A nanobody against the copper chaperone CopZ

The target is CopZ from Halanaerobium, or possibly one domain of it: MTAKIKNNAELVIKIEGMKCFYCFTVVADILREFDGIKEIRVGLNKGNAIVRYDKEKVSSEELLESLKKAGYNAVPKN

The starting nanobody is: QVQLQESGGGLVQAGGSLRLSCAASGISLRDTSNAWYRQTPGKQRERIAIIELDGRIEYVDSVKGRFTISRDDAKNTMYLQMNSLIPEDTAVYYCNLEITADGYMTIFWGRGTQVTVSS

This is the structural model for those sequences.
């Protein structure tokens, strides 16, 4: 099988309510547990995160729900 | 674009050794902290060895004395020498780089390499 694999995707997340000093590391710690994560960028004073990932291994919905379960108001940025 | 590629994993008998490699492109290992993580199904990913930006090396207790992290700057490649392997070392092993700059904490992950230690 010779199908082209387009497995890199990017999700830009707006995270409201990040008020503690350690919230940025907690966000990164939550996201790294998924298979397929390639890169995580967390804005230290910007209220956002940018995630590059393999869409065949994890979905944007799973990433967002993990942050919401941890108590963050995380929505995709349009 | 930064890319990390692990290699050297595989099946090995208990008591054996493996050497994992992580070749990096698009970033110099000297500019980041460099770490190995491992993960078993159903458990959180665990950092087991790290070279900090200042060159300090740390290991978790479960691998200390058996595993050695190192780096070859000319090849831009990080290594994990794993000796005296036991079945509990079975996991997917990931290389990891981290840098804080320009208002961002940026973390890079390899795709992982499976290590399986049979009894």
């Amino acid at each position: 099988m010779t199908a082209k694999i387009k497995n890199n995707a990017e999700l830009v997340i707006k995270i409201e309510g990040m008020k503690c000093f350690y919230c940025f590391t907690v966000v990164a710690d939550i996201l790294r547990e998924f298979d397929g994560i390639k890169e995580i960028r967390v804005g230290l004073n910007k209220g956002n995160a940018i995630v590059r990932y393999d869409k065949e291994k994890v979905s944007s919905e799973e990433l967002l729900e993990s942050l919401k379960k941890a108590g963050y108001n995380a929505v995709p940025k349009n | 674009q930064v890319q990390l590629q692990e290699s050297g994993g595989g099946l090995v008998q208990a008591g054996g050794s493996l050497r994992l490699s992580c070749a990096a492109s698009g970033i110099s290992l000297r500019d980041t902290s460099n770490a190995w993580y491992r993960q078993t199904p159903g458990k959180q990913r665990e950092r087991i060895a790290i070279i900090e930006l200042d060159g300090r090396i740390e290991y978790v207790d479960s691998v200390k004395g058996r595993f050695t992290i190192s780096r070859d700057d000319a090849k831009n490649t990080m290594y994990l020498q794993m000796n005296s392997l036991i079945p509990e070392d079975t996991a997917v092993y990931y290389c990891n780089l981290e840098i804080t700059a320009d208002g961002y904490m940026t973390i890079f992950w390899g795709r992982g390499t499976q290590v399986t230690v049979s009894s």

The site spans a target helix (Phe24 to Glu33), a strand (Lys38 to Gly43) and neighbouring residues. The binder's CDR3 runs along that strand, with backbone hydrogen bonds from binder residues 103, 105, 107 and 109 to target Leu44, Val42, Ile40 and Lys38. Numbering is sequential along each chain, so every residue from 98 upward is the binder's.

All structures and binding changes here are computed, and none is confirmed by measurement. Each step alters the best design so far, called the parent.

Step 1. With Thr100 to Gly and Tyr104 to Leu, the predicted complex seems far more loosely bound. In the parent, Thr100 only grazes target Leu44, while Tyr104 lies against target Arg41, Val42, Gly43 and Lys46 and hydrogen-bonds to Asn48. Leucine has neither the ring nor the hydroxyl, a plausible cause, but the variant has no reliable pose to inspect.

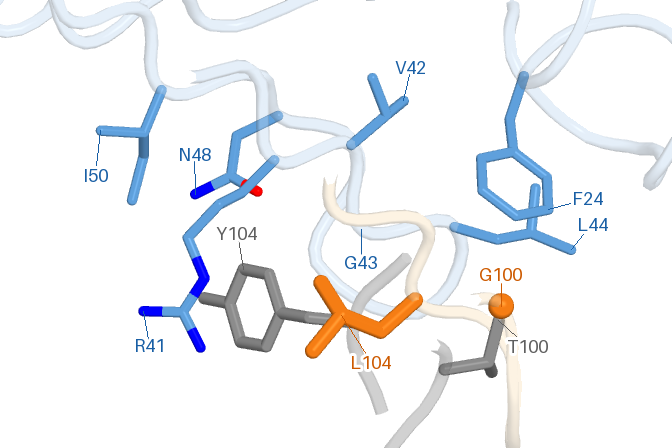
Tyr104 to Leu and Thr100 to Gly near target Arg41, Leu44 and Asn48, with old side chains gray, new ones orange and target residues blue. The close-ups each come from a single predicted structure, whose polar contacts are dashed; the discussion ignores those that don't recur across predictions.

Step 2. Following Tyr104 to Arg and Phe108 to Leu, the target is predicted to be bound far worse than by the parent. No trustworthy pose emerges. Arginine would bring positive charge near target Arg41 and Lys46, and leucine removes the ring resting on target Glu39. Either could contribute.

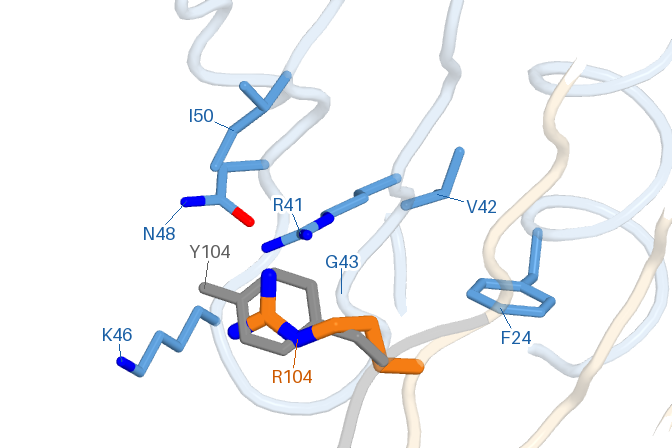
Tyr104 to Arg near target Arg41, Lys46 and Asn48.

Step 3. Tyr104 to Lys and Phe108 to His leave the nanobody a much weaker predicted binder. Histidine keeps a ring at 108, but lysine again offers a cation to a positive patch. Repulsion is only an inference, since the pose is uncertain.

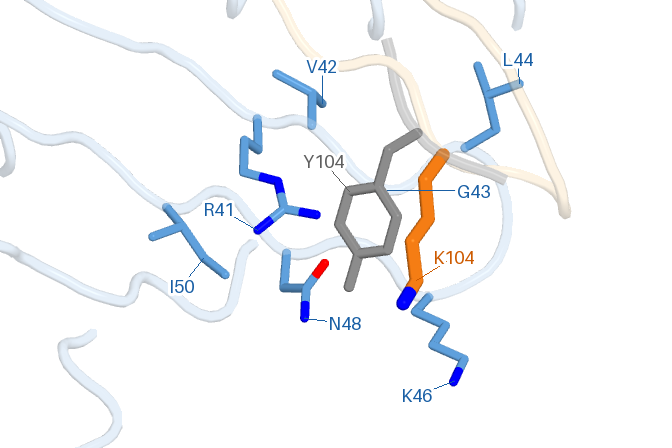
Tyr104 to Lys near target Arg41, Lys46 and Asn48.

Step 4. The Gly103 to Asn and Tyr104 to Val replacements seem to hurt predicted binding. Asn103 keeps the backbone bond to target Leu44. The short Val104 only brushes target Arg41 and Val42 and cannot hydrogen-bond to Asn48, making it the likelier cause.

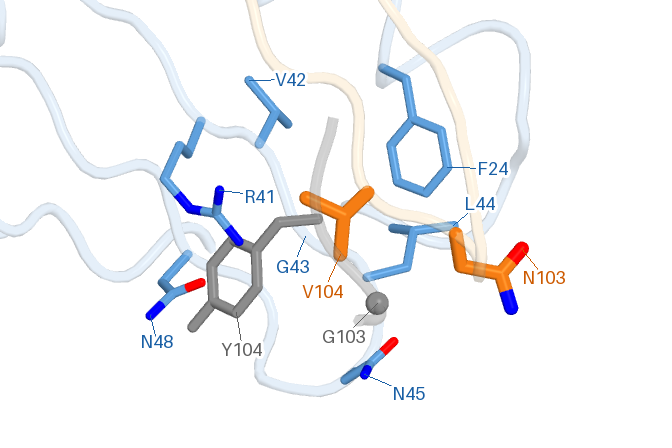
Tyr104 to Val and Gly103 to Asn near target Arg41, Val42 and Leu44.

Step 5. With Thr100 to Ser and Thr106 to Ser, the modelled complex seems more loosely bound. Each position loses a methyl group. Ser100 skims target Phe24, and Ser106 gives up threonine's packing on target Glu39 and Arg41. Elsewhere, Tyr104 loses its bond to target Asn48 and Trp109 its packing on target Arg32. A new salt bridge from Glu98 to that arginine apparently does not compensate.

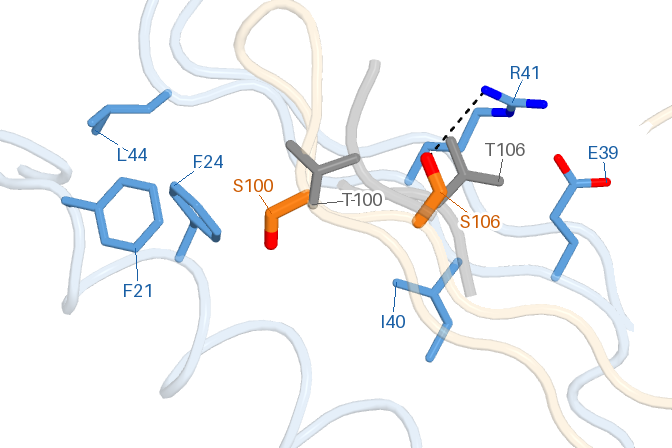
Thr106 to Ser and Thr100 to Ser near target Phe24, Glu39 and Arg41.

Step 6. Following Thr100 to Ser and Tyr104 to Arg, the target is expected to be bound far worse, and no pose can be assigned reliably. Arg104 has now fared badly with two different partners, which casts suspicion on it without isolating it.

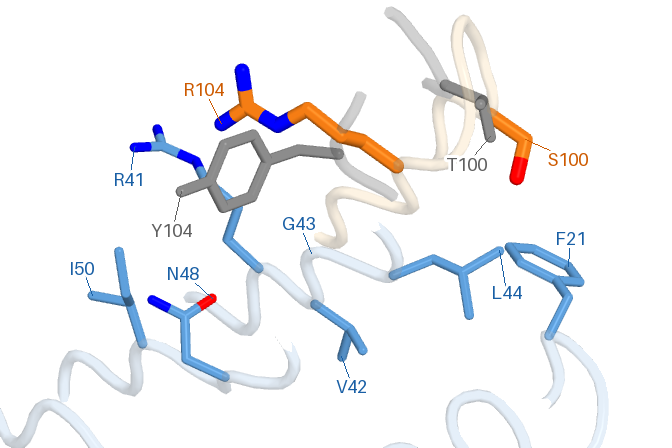
Tyr104 to Arg and Thr100 to Ser near target Arg41, Leu44 and Asn48.

Step 7. Asp102 to Leu and Tyr104 to Gly leave a far weaker predicted binder, with no dependable pose. Leucine removes a negative charge at the fringe of target Lys46. Glycine discards all of the tyrosine's side-chain contacts and probably loosens the loop.

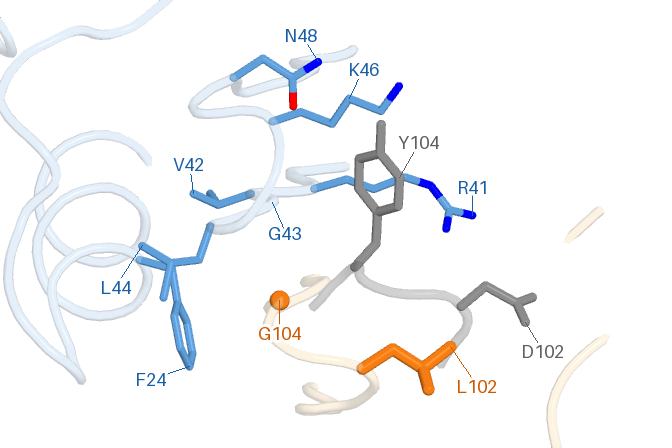
Tyr104 to Gly and Asp102 to Leu near target Arg41, Lys46 and Asn48.

Step 8. The Gly103 to Thr and Tyr104 to Asp replacements seem to do essentially nothing to predicted binding. Asp104 makes only glancing contacts, but Thr103 keeps the backbone bond, packs against target Phe21 and Leu44, and hydrogen-bonds to Asn45. Binder Arg45 and Glu98 gain salt bridges to target Asp35 and Arg32, while some other contacts lapse. These gains may offset the missing ring, and aspartate may suit the positive surroundings. The parent is retained.

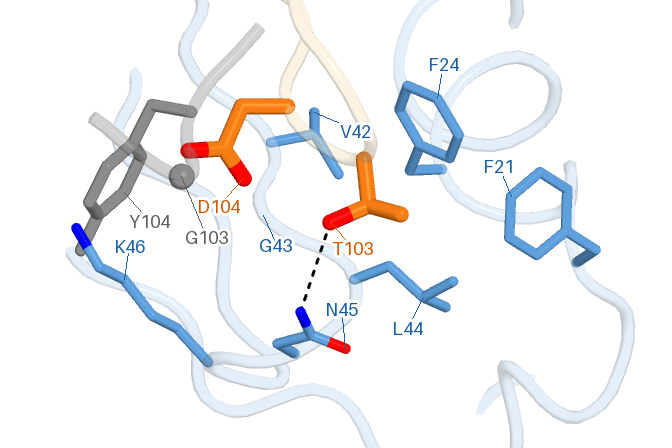
Tyr104 to Asp and Gly103 to Thr near target Phe21, Leu44 and Asn45.

Step 9. With Asp102 to Ser and Tyr104 to Lys, the predicted complex seems far more loosely bound. The pose is unresolved, but both replacements make the loop more positive near target Lys46, which is probably unfavourable.

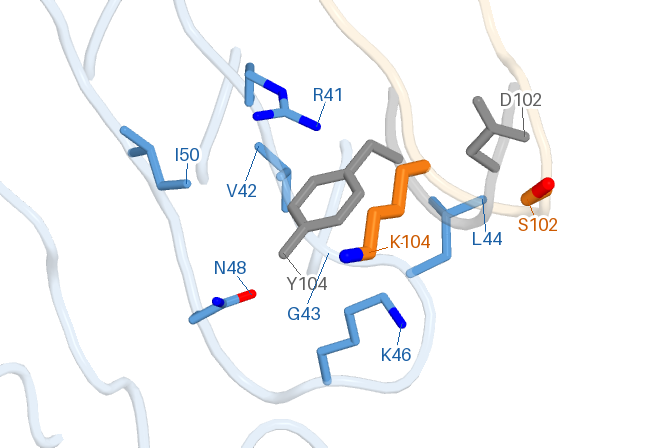
Tyr104 to Lys and Asp102 to Ser, laid onto the parent's pose, near target Arg41 and Lys46.

Step 10. Following Ile107 to Leu and Phe108 to Trp, the target is predicted to be bound better. Leu107 keeps the backbone bond to target Ile40 and adds hydrophobic packing against it. Trp108 rests on target Glu39 as phenylalanine does, but its indole can also donate a hydrogen bond, and one forms. Either gain could matter, and both replacements enter the parent.

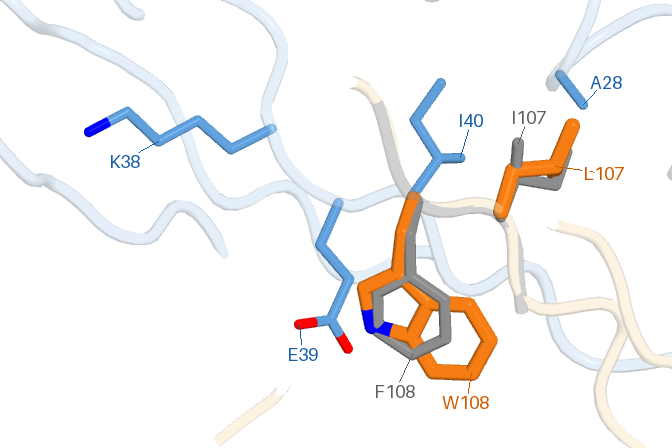
Ile107 to Leu and Phe108 to Trp near target Glu39 and Ile40.

Step 11. Tyr104 to Phe and Thr106 to Trp leave a much weaker predicted binder. Phe104 lacks the hydroxyl for target Asn48 and makes only slight contact with Val42, Gly43 and Leu44. Trp106 lies against target Arg41 but no longer Glu39. The hydroxyl may anchor the ring, or the bulky tryptophan may displace it.

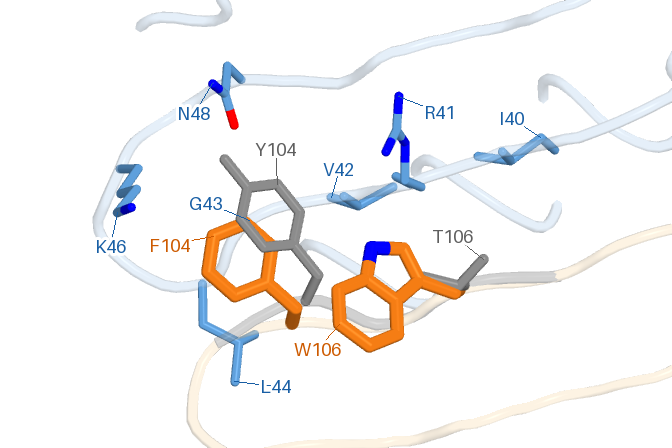
Tyr104 to Phe and Thr106 to Trp near target Arg41, Val42 and Asn48.

Step 12. The Tyr104 to Ile and Thr106 to Ala replacements seem to hurt predicted binding badly, and no credible pose results. In the parent, both side chains cover target Arg41, so shrinking them together probably strips much of the packing from that face of the strand.

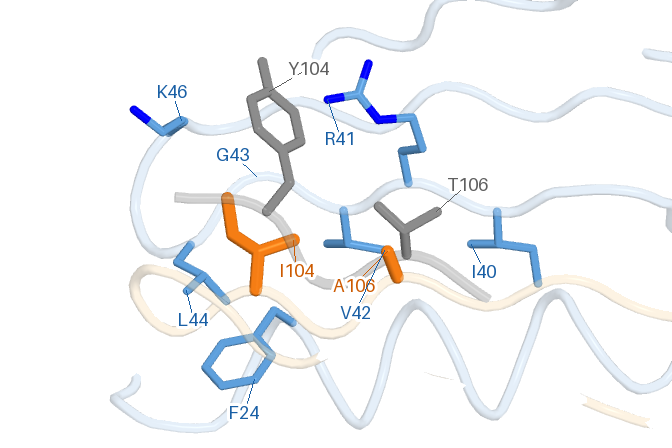
Tyr104 to Ile and Thr106 to Ala, laid onto the parent's pose, near target Arg41 and Val42.

Step 13. With Thr100 to Ile and Tyr104 to Gln, the modelled complex seems far more loosely bound. Ile100 gains packing on target Phe24, but Gln104 retains only Arg41 among the tyrosine's target partners. A flexible amide appears to be a poor substitute for the broad ring.

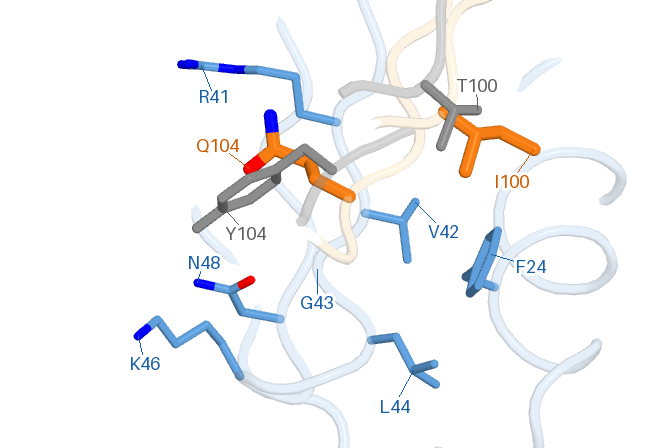
Tyr104 to Gln and Thr100 to Ile near target Phe24 and Arg41.

Step 14. Following Gly103 to Asp and Met105 to Gln, the target is expected to be bound worse. Both backbone bonds survive, and Asp103 adds a salt bridge to target Lys46. The polar Gln105, however, loses methionine's packing on target Phe24 and Thr25. That helix contact may be worth more than the added charge pair.

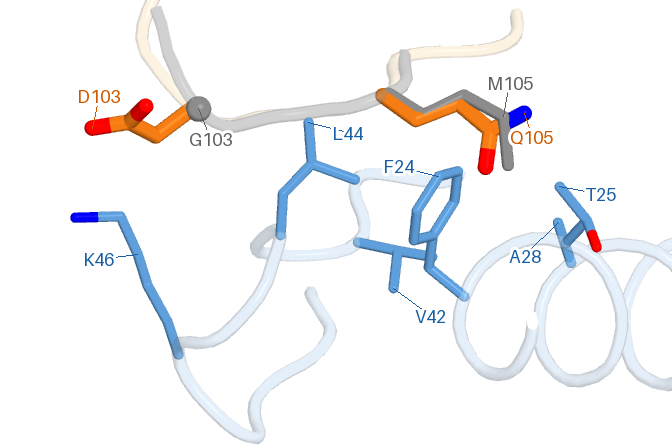
Met105 to Gln and Gly103 to Asp near target Phe24, Thr25 and Lys46.

Step 15. Thr106 to Ile and Trp108 to Arg leave a stronger predicted binder. Ile106 keeps the packing on target Arg41, though not on Glu39. Arg108 trades a hydrogen bond for a salt bridge to target Glu39, which may outweigh its closeness to the positive target Arg52. In the framework, binder Gln39 reaches target Asp35, and binder Arg45 bonds to the backbone of target Ile37. The credit cannot be divided, and both replacements are carried forward.

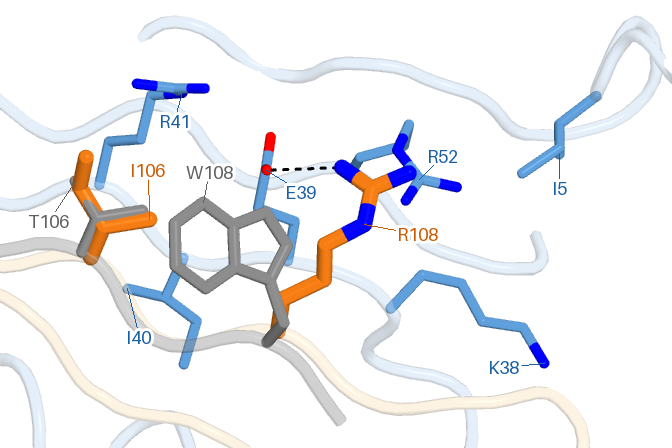
Trp108 to Arg and Thr106 to Ile near target Glu39, Arg41 and Arg52.

Step 16. The Thr100 to Ile and Met105 to Tyr replacements seem to help predicted binding, and both are kept. Ile100, like threonine, only grazes target Leu44. Tyr105 has the same target partners as the parent's methionine: Phe24, Thr25, Ala28 and the Val42 backbone. Binder Gln39 now hydrogen-bonds to target Asp35, while some framework packing is lost. A ring may fit the helix more snugly, but the contacts do not clearly explain the gain.

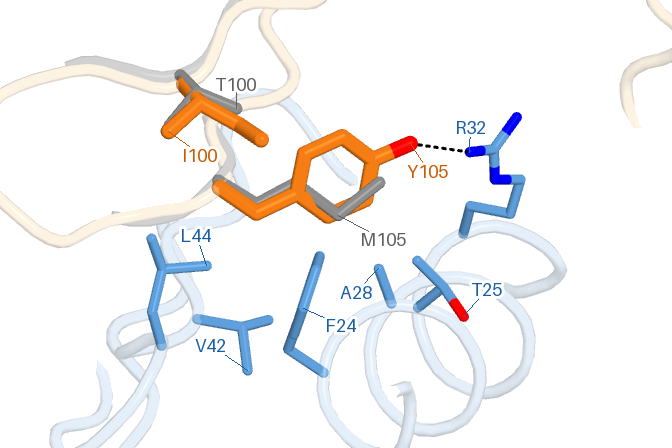
Met105 to Tyr and Thr100 to Ile near target Phe24, Thr25, Ala28 and Leu44.

The best design comes from step 16. It carries Ile100, Tyr105, Ile106, Leu107 and Arg108, has a confidently modelled interface, and is predicted to bind far better than the start: QVQLQESGGGLVQAGGSLRLSCAASGISLRDTSNAWYRQTPGKQRERIAIIELDGRIEYVDSVKGRFTISRDDAKNTMYLQMNSLIPEDTAVYYCNLEIIADGYYILRWGRGTQVTVSS

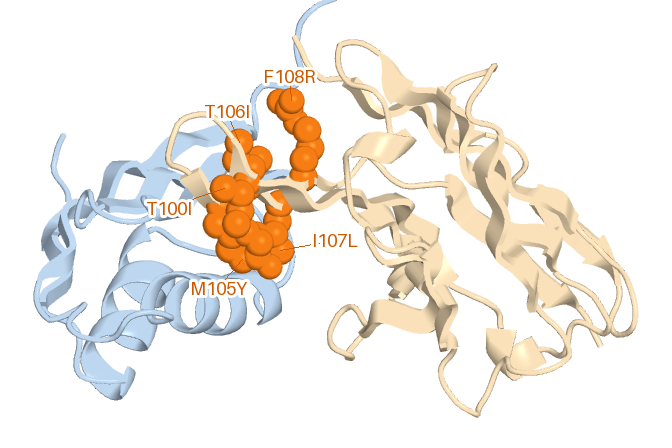
The whole final complex, with the target pale blue, the binder pale orange and side chains that differ from the start as orange spheres.

The predictions favour a CDR3 that pairs with the target strand through the backbone of residues 103, 105, 107 and 109. They favour tyrosine at 104, covering target Arg41 to Gly43 and bonding to Asn48. Only aspartate, accompanied by Thr103, replaces it without a predicted loss.

The preferred side chains are a large hydrophobic or aromatic one at 105 against the target helix, isoleucine at 106 over target Arg41, leucine at 107 against target Ile40, and a hydrogen-bond donor or cation at 108 for target Glu39. Trp109, Glu98 and binder Tyr37 hold target Arg32. Position 100 makes little contact, and its preference is unclear.

The predictions argue against positive, aliphatic or very small residues at 104, glutamine at 105 and smaller side chains at 106. Because every replacement is made as one of a pair, each single-position preference remains an inference.